# Design review: a minibinder against ribonuclease VapC

The starting design is a 68-residue minibinder that lays two helices across a mostly helical face of ribonuclease VapC from Hyphomicrobiales.

Target sequence: MTVRCFVDTNVLIHLHDRSEAQKRALTKHSLRSIRRNGELVVSPQVVSEFYALAAERFPYTPRETVRDFLRDLLPACRSEGMGELLATAWRLEDRYRLSPWDCLMAAAAVCADCRLLVTEALPDGSEVDRTRVVNPFLTDIETVFAGLKERG

Starting binder: MSKKKSSEEKEYIKELKDDLSFLYDMPKEFLNEFESSGSSNEEYIEHLKKHLKKIEAALKELDEIEEN

On binder helix 1, Asp18 and Asp19 meet a basic patch formed by target Arg18, Arg24, Lys28 and Arg32. Binder Phe22, Leu23, Met26, Phe30 and Phe34 cover a strip running from target Leu15 past Phe69 to Pro75. Helix 2 sets Tyr44, His47, His51 and Lys54 along target Asp68, Arg71 and Asp72.

All structures and outcomes here come from computation, not from experiment. Each mutant is built on and compared with the incumbent, the best design so far. Residues are the binder's unless labelled as the target's.

## 1. M26Y/P27R/L48Y/H51N

Met26 rests against target Arg35, Asp72 and Leu73. Pro27, His51 and, faintly, Leu48 also meet that aspartate, His51 through a hydrogen bond. The mutant scores far below the starting design. It cannot be placed reliably, so contacts offer no explanation, though disturbing several neighbours of target Asp72 may be costly.

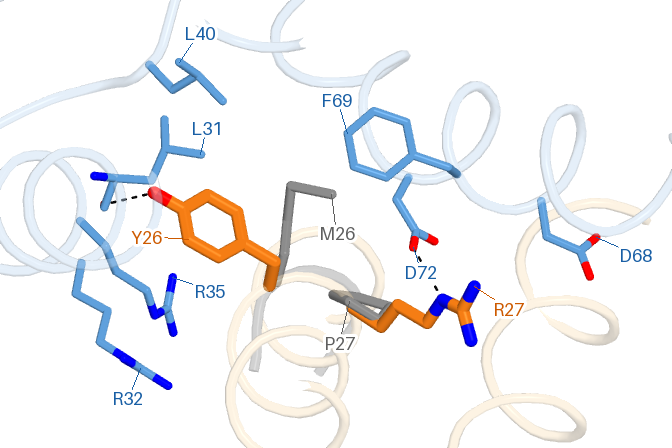
M26Y and P27R near target Arg35, Phe69 and Asp72, with old side chains gray, new ones orange and target residues blue. Throughout, dashed lines are the polar contacts of just the one model drawn; only those that persist from model to model count as bonds in the text.

## 2. Y44Q

Tyr44 hydrogen-bonds to the backbone of target Arg71 and Asp72 and leans on target Arg71 and Pro75. Predicted affinity is much higher, and the mutant becomes the incumbent. Gln44 keeps the bond to target Arg71 and the contact with target Pro75, while Phe30 reaches target Ala76 and Glu29 settles against target Arg35. A slimmer, flexible side chain may let the helices seat better.

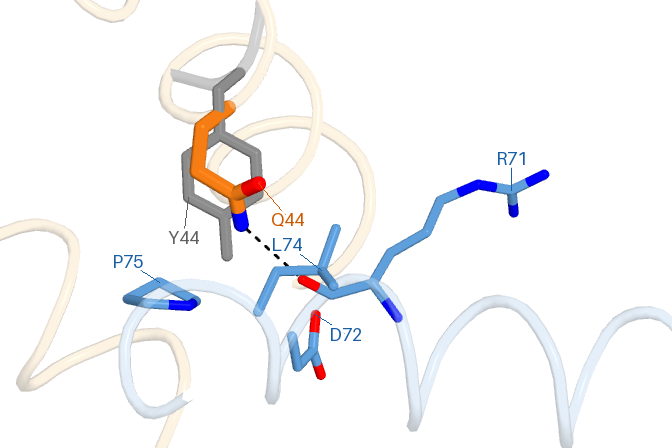
Y44Q beside target Arg71, Asp72 and Pro75.

## 3. D18Y/M26N

Asp18 forms salt bridges with target Lys28 and Arg32, and Met26 touches target Asp72 and Leu73. The pair scores far below the incumbent. No dependable pose emerges; the loss of either a complementary charge or a nonpolar side chain could be responsible.

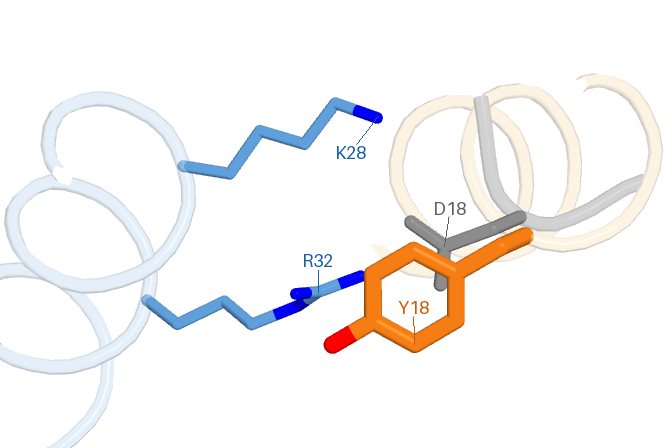
D18Y, overlaid on the earlier design's pose, near target Lys28 and Arg32.

## 4. D19N

Asp19 pairs with target Arg18, Arg24 and Lys28. With the amide, predicted affinity is much lower. The binding geometry is uncertain, but asparagine nearly matches aspartate in shape, which suggests that this basic cluster needs the negative charge.

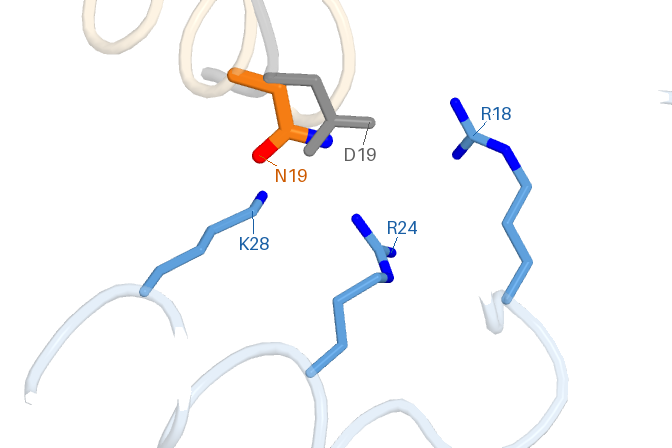
D19N, overlaid on the earlier design's pose, among target Arg18, Arg24 and Lys28.

## 5. M1F/L23F

Met1, in the terminal loop, makes no lasting contact, while Leu23 touches target Phe69. This mutant scores above the incumbent, and both substitutions carry forward. Phe23 spans target Leu15, His16 and Phe69, whereas Phe1 stays off the interface. Fuller coverage by the ring at 23 is a plausible cause, though neither change is tested alone.

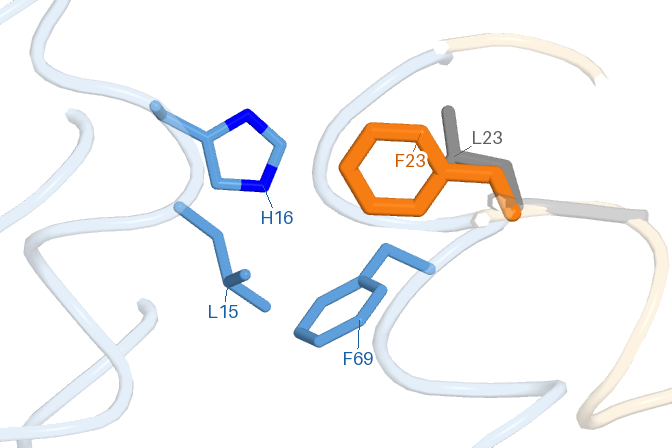
L23F with target Leu15, His16 and Phe69.

## 6. F23Y/E29S/F30Y/F34H

Along helix 1, Phe23 covers target Leu15, His16 and Phe69, and Glu29 pairs with target Arg35. Phe30 and Phe34 share target Pro75, with Phe30 also on target Ala76. The result is a much lower predicted affinity. Tyr23 adds a hydrogen bond to the backbone of target Leu15, but Ser29 and His34 make no stable contact and Tyr30 loses target Ala76. The far end of the helix appears to loosen.

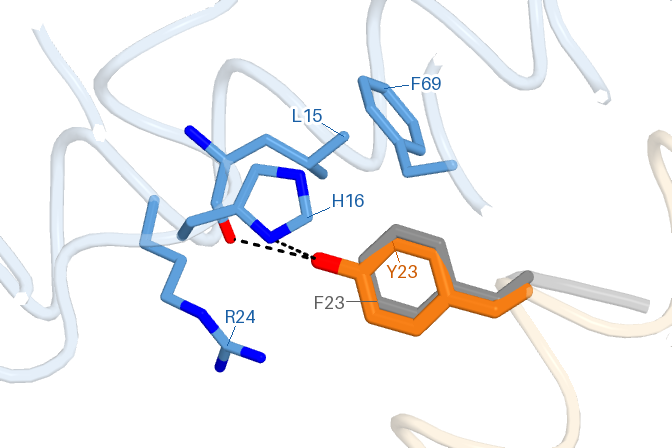
F23Y near target Leu15, His16, Arg24 and Phe69.

## 7. E15M/M26F/P27A/E29S

Glu15 has no regular partner. Met26 touches target Asp72 and Leu73, Pro27 touches the same aspartate, and Glu29 pairs with target Arg35. Predicted affinity is higher, so all four substitutions join the incumbent.

Phe26 fills a site lined by target Arg35, Leu40, Phe69, Asp72 and Leu73. Met15 lies along target Arg24, and Ala27 only grazes target Asp72. Target Arg35 now hydrogen-bonds to Ser29, rests against Phe30 and forms a salt bridge with Glu33. Better filling and this rearranged network may both contribute.

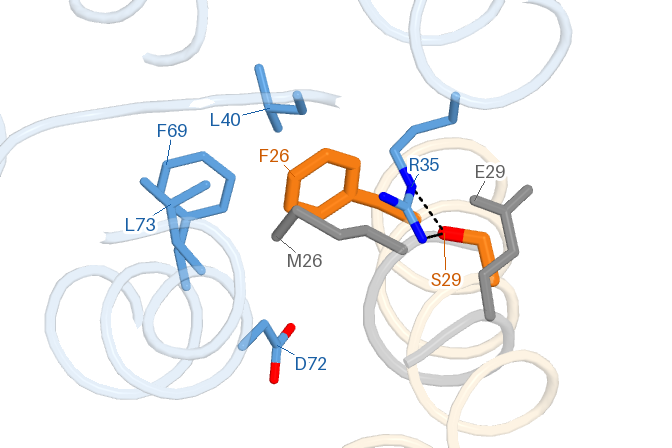
M26F and E29S with target Arg35, Leu40, Phe69, Asp72 and Leu73.

## 8. F30Y

Phe30 lies against target Arg35, Pro75 and Ala76. The mutant scores about level with the incumbent, which stays. Tyr30 gives up target Ala76 but keeps the other contacts, so the ring seems to do the work with or without a hydroxyl.

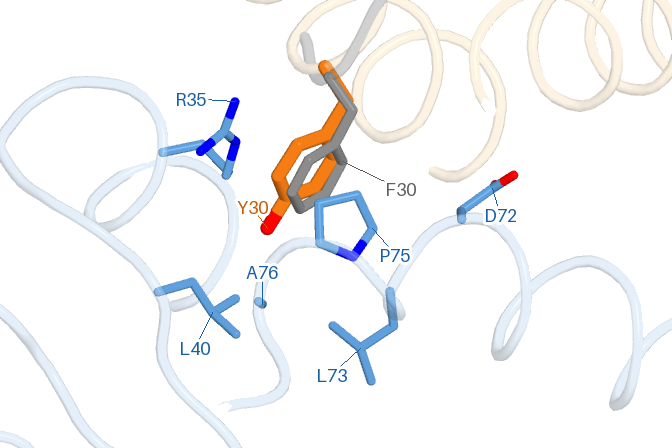
F30Y beside target Arg35, Pro75 and Ala76.

## 9. E46A

Glu46, on helix 2, has no persistent target contact. Predicted affinity is essentially unchanged, and the substitution is dropped. Ala46 is equally uninvolved; a new contact between Ser29 and target Arg35 brings no evident benefit.

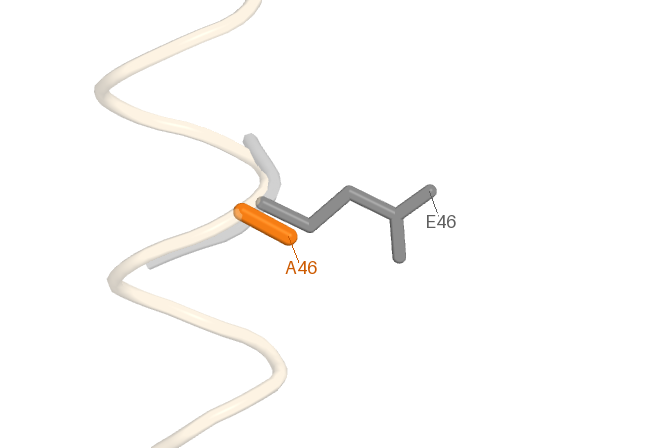
E46A, with no target residue near enough to draw.

## 10. E35L

Glu35, late in helix 1, also lies outside the interface. Mutant and incumbent score about the same, and the glutamate stays. Leu35 finds no partner, presumably leaving its nonpolar surface nothing on the target to cover.

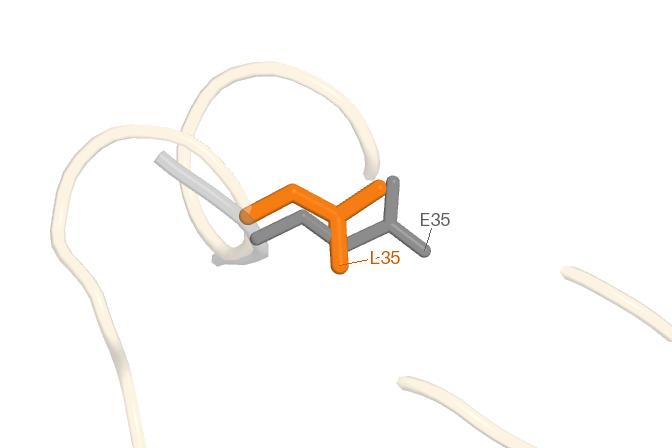
E35L, with no target residue within drawing range.

## 11. F23Y

In the incumbent, Phe23 contacts target Leu15 and Phe69. Predicted affinity hardly moves, so phenylalanine remains. Tyr23 sits against target Thr65 and Phe69, and His47 loses some contact with target Asp68 and Asp72. Either ring seems acceptable, making this substitution alone an unlikely explanation for mutant 6.

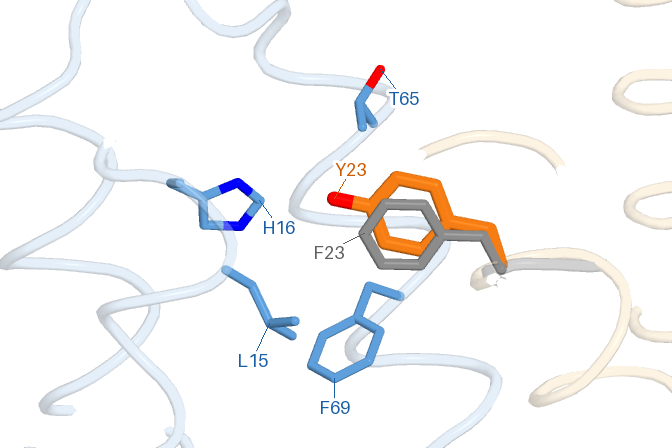
F23Y with target Leu15, Thr65 and Phe69.

## 12. F23L/D25S/A27L/L48V

Phe23 touches target Leu15 and Phe69, and Asp25 pairs with target Arg32. Leu48 and, marginally, Ala27 meet target Asp72. The combination scores far below the incumbent and yields no trustworthy pose. Smaller side chains at 23 and 48, lost charge at 25 and added bulk at 27 are all possible causes.

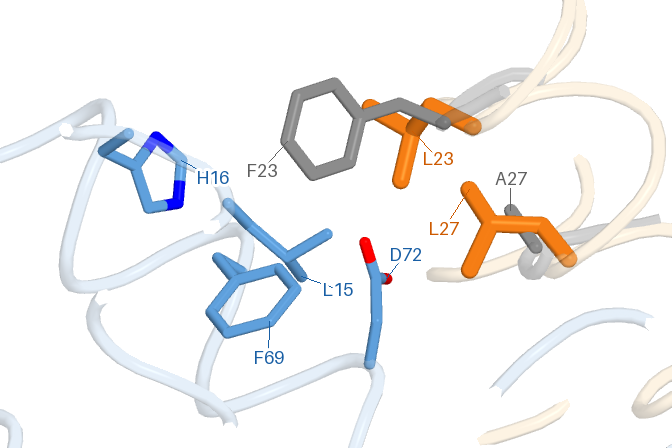
F23L and A27L near target Leu15, Phe69 and Asp72.

## 13. F26Q/S29D

Phe26 occupies the site around target Leu40, Phe69 and Leu73, while Ser29 hydrogen-bonds to target Arg35. Predicted affinity is sharply lower. Gln26 only brushes the site, and Asp29 gains a salt bridge to target Arg35 as Glu33 loses its own. Trading one ion pair for another probably cannot repay the lost nonpolar packing.

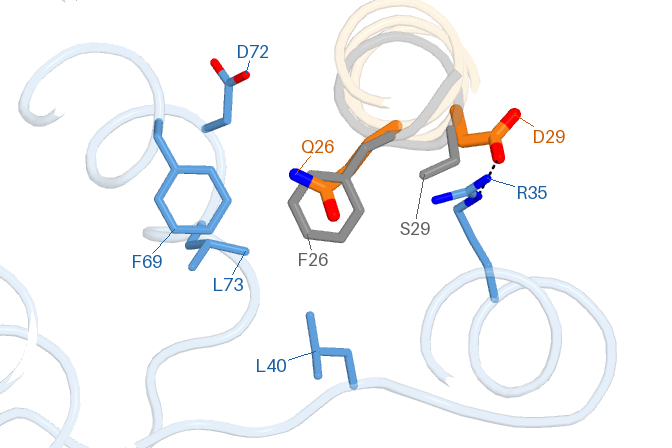
F26Q and S29D with target Arg35, Leu40, Phe69 and Leu73.

## 14. F26M/Q44F

Phe26 sits in the same site; Gln44 bonds to the backbone of target Arg71 and touches target Pro75. This mutant scores below the incumbent. Met26 reaches only target Leu31 and Arg35. Phe44 meets target Asp72 and Pro75 without the hydrogen bond, and Phe30 shifts from target Pro75 and Ala76 to target Leu73. Either substitution could account for the decline.

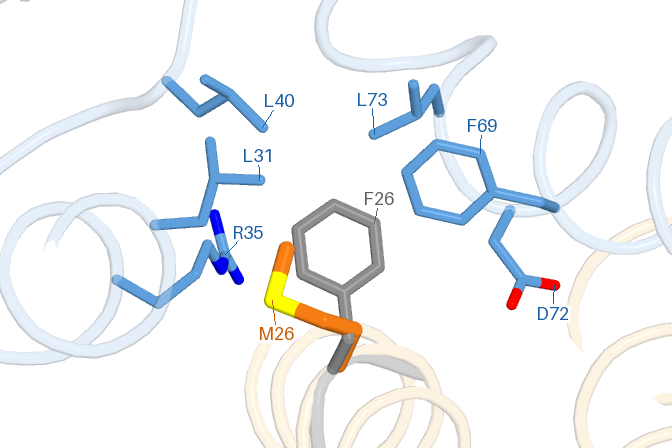
F26M among target Leu31, Arg35, Leu40 and Phe69.

## 15. Y12K/F30Y/E33K/H47M

Tyr12 skims target Arg18, Phe30 covers target Arg35, Pro75 and Ala76, and Glu33 pairs with target Arg35. His47 touches target Asp68 and Arg71 and hydrogen-bonds to target Asp72. Predicted affinity comes out far lower.

Lys12 finds target Tyr60, but Tyr30 and Lys33 make only glancing contacts, and Met47 retains just target Arg71. Likely costs are a positive charge beside target Arg35 and the missing histidine hydrogen bonds.

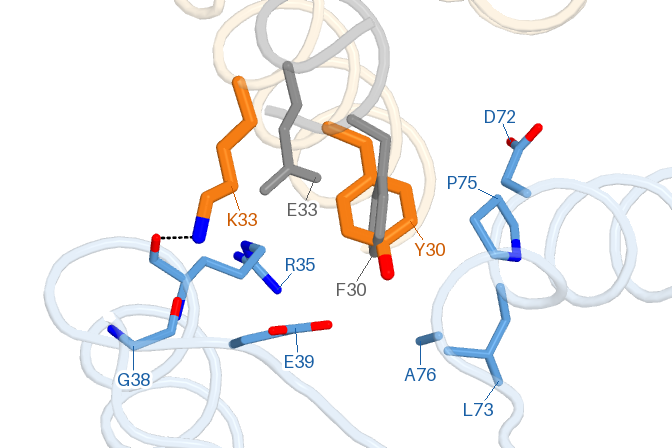
F30Y and E33K near target Arg35, Glu39 and Pro75.

## 16. K5L/M15E/F26M/Q44F

Lys5 is off the interface and Met15 lies on target Arg24. Phe26 fills its site by target Phe69, and Gln44 meets target Arg71 and Pro75. The mutant scores below the incumbent. Leu5 stays unengaged and Glu15 pairs with target Arg18, while Met26, Phe44 and Phe30 repeat their contacts from mutant 14. The shared F26M/Q44F pair is the probable cause.

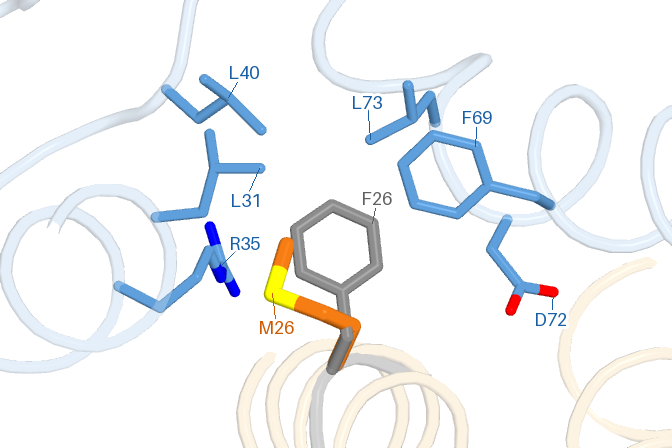
F26M with target Leu31, Arg35, Phe69 and Leu73.

## 17. M15E/S21D/F30Y/Q44M

Met15 touches target Arg24, and Ser21 just reaches target Arg32. Phe30 covers target Arg35, Pro75 and Ala76, and Gln44 meets target Arg71 and Pro75. Predicted affinity is about equal, so the incumbent stands.

Glu15 forms salt bridges with target Arg18 and Arg24, Asp21 stays peripheral, and Tyr30 loses target Ala76. Met44 rests on target Asp72 and Pro75 without glutamine's hydrogen bond, and His47 sheds some contacts. Gains and losses may cancel, or each may be small.

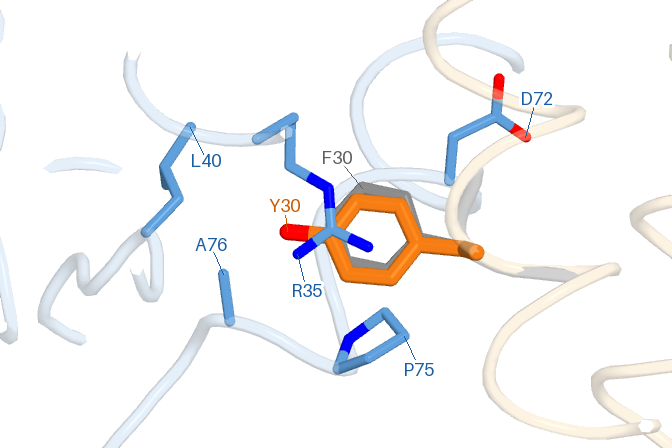
F30Y near target Arg35, Leu40, Pro75 and Ala76.

## What this target wants from a binder

The best design is mutant 7, which carries M1F/E15M/L23F/M26F/P27A/E29S/Y44Q. It scores far above the start, and its interface is modelled with confidence.

Final binder: FSKKKSSEEKEYIKMLKDDLSFFYDFAKSFLNEFESSGSSNEEQIEHLKKHLKKIEAALKELDEIEEN

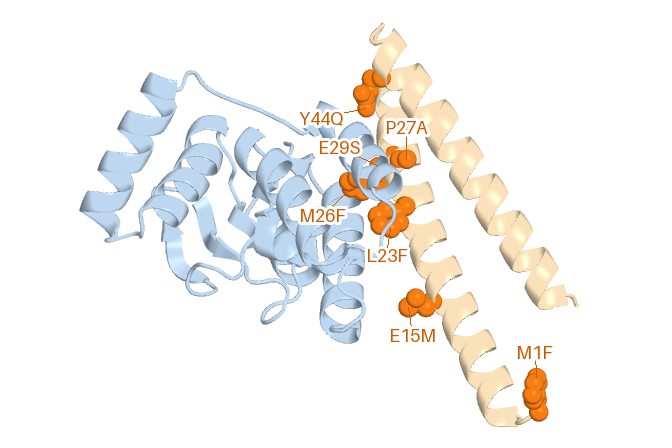
The final complex, with the target pale blue, the binder pale orange and side chains that differ from the start as orange spheres.

The predictions favor an aromatic face on helix 1: Phe22 and Phe23 around target Leu15, Phe26 among target Leu40, Phe69 and Leu73, and Phe30 and Phe34 over target Pro75. Tyrosine is tolerated singly at 23 or 30. Every mutant that replaces Phe26 or puts a polar group at 26 scores lower, although each carries other substitutions too.

They also favor acids facing the target's basic residues. The evidence is clearest for Asp19, beside target Arg24 and Lys28. Asp18, Asp25 and Glu33 pair with target Lys28, Arg32 and Arg35 respectively, and Ser29 hydrogen-bonds to the last. On helix 2, the preferred arrangement is a slender Gln44 at the backbone of target Arg71, His47 and His51 bonding to target Asp72, and Lys54 pairing with target Asp68.

For predicted affinity, avoid neutralizing Asp19 or placing an aromatic ring at 44. Combined mutants also argue, less directly, against a positive charge beside target Arg35 and against removing either histidine. The substitutions tried outside the interface at binder positions 35 and 46 offer no predicted gain.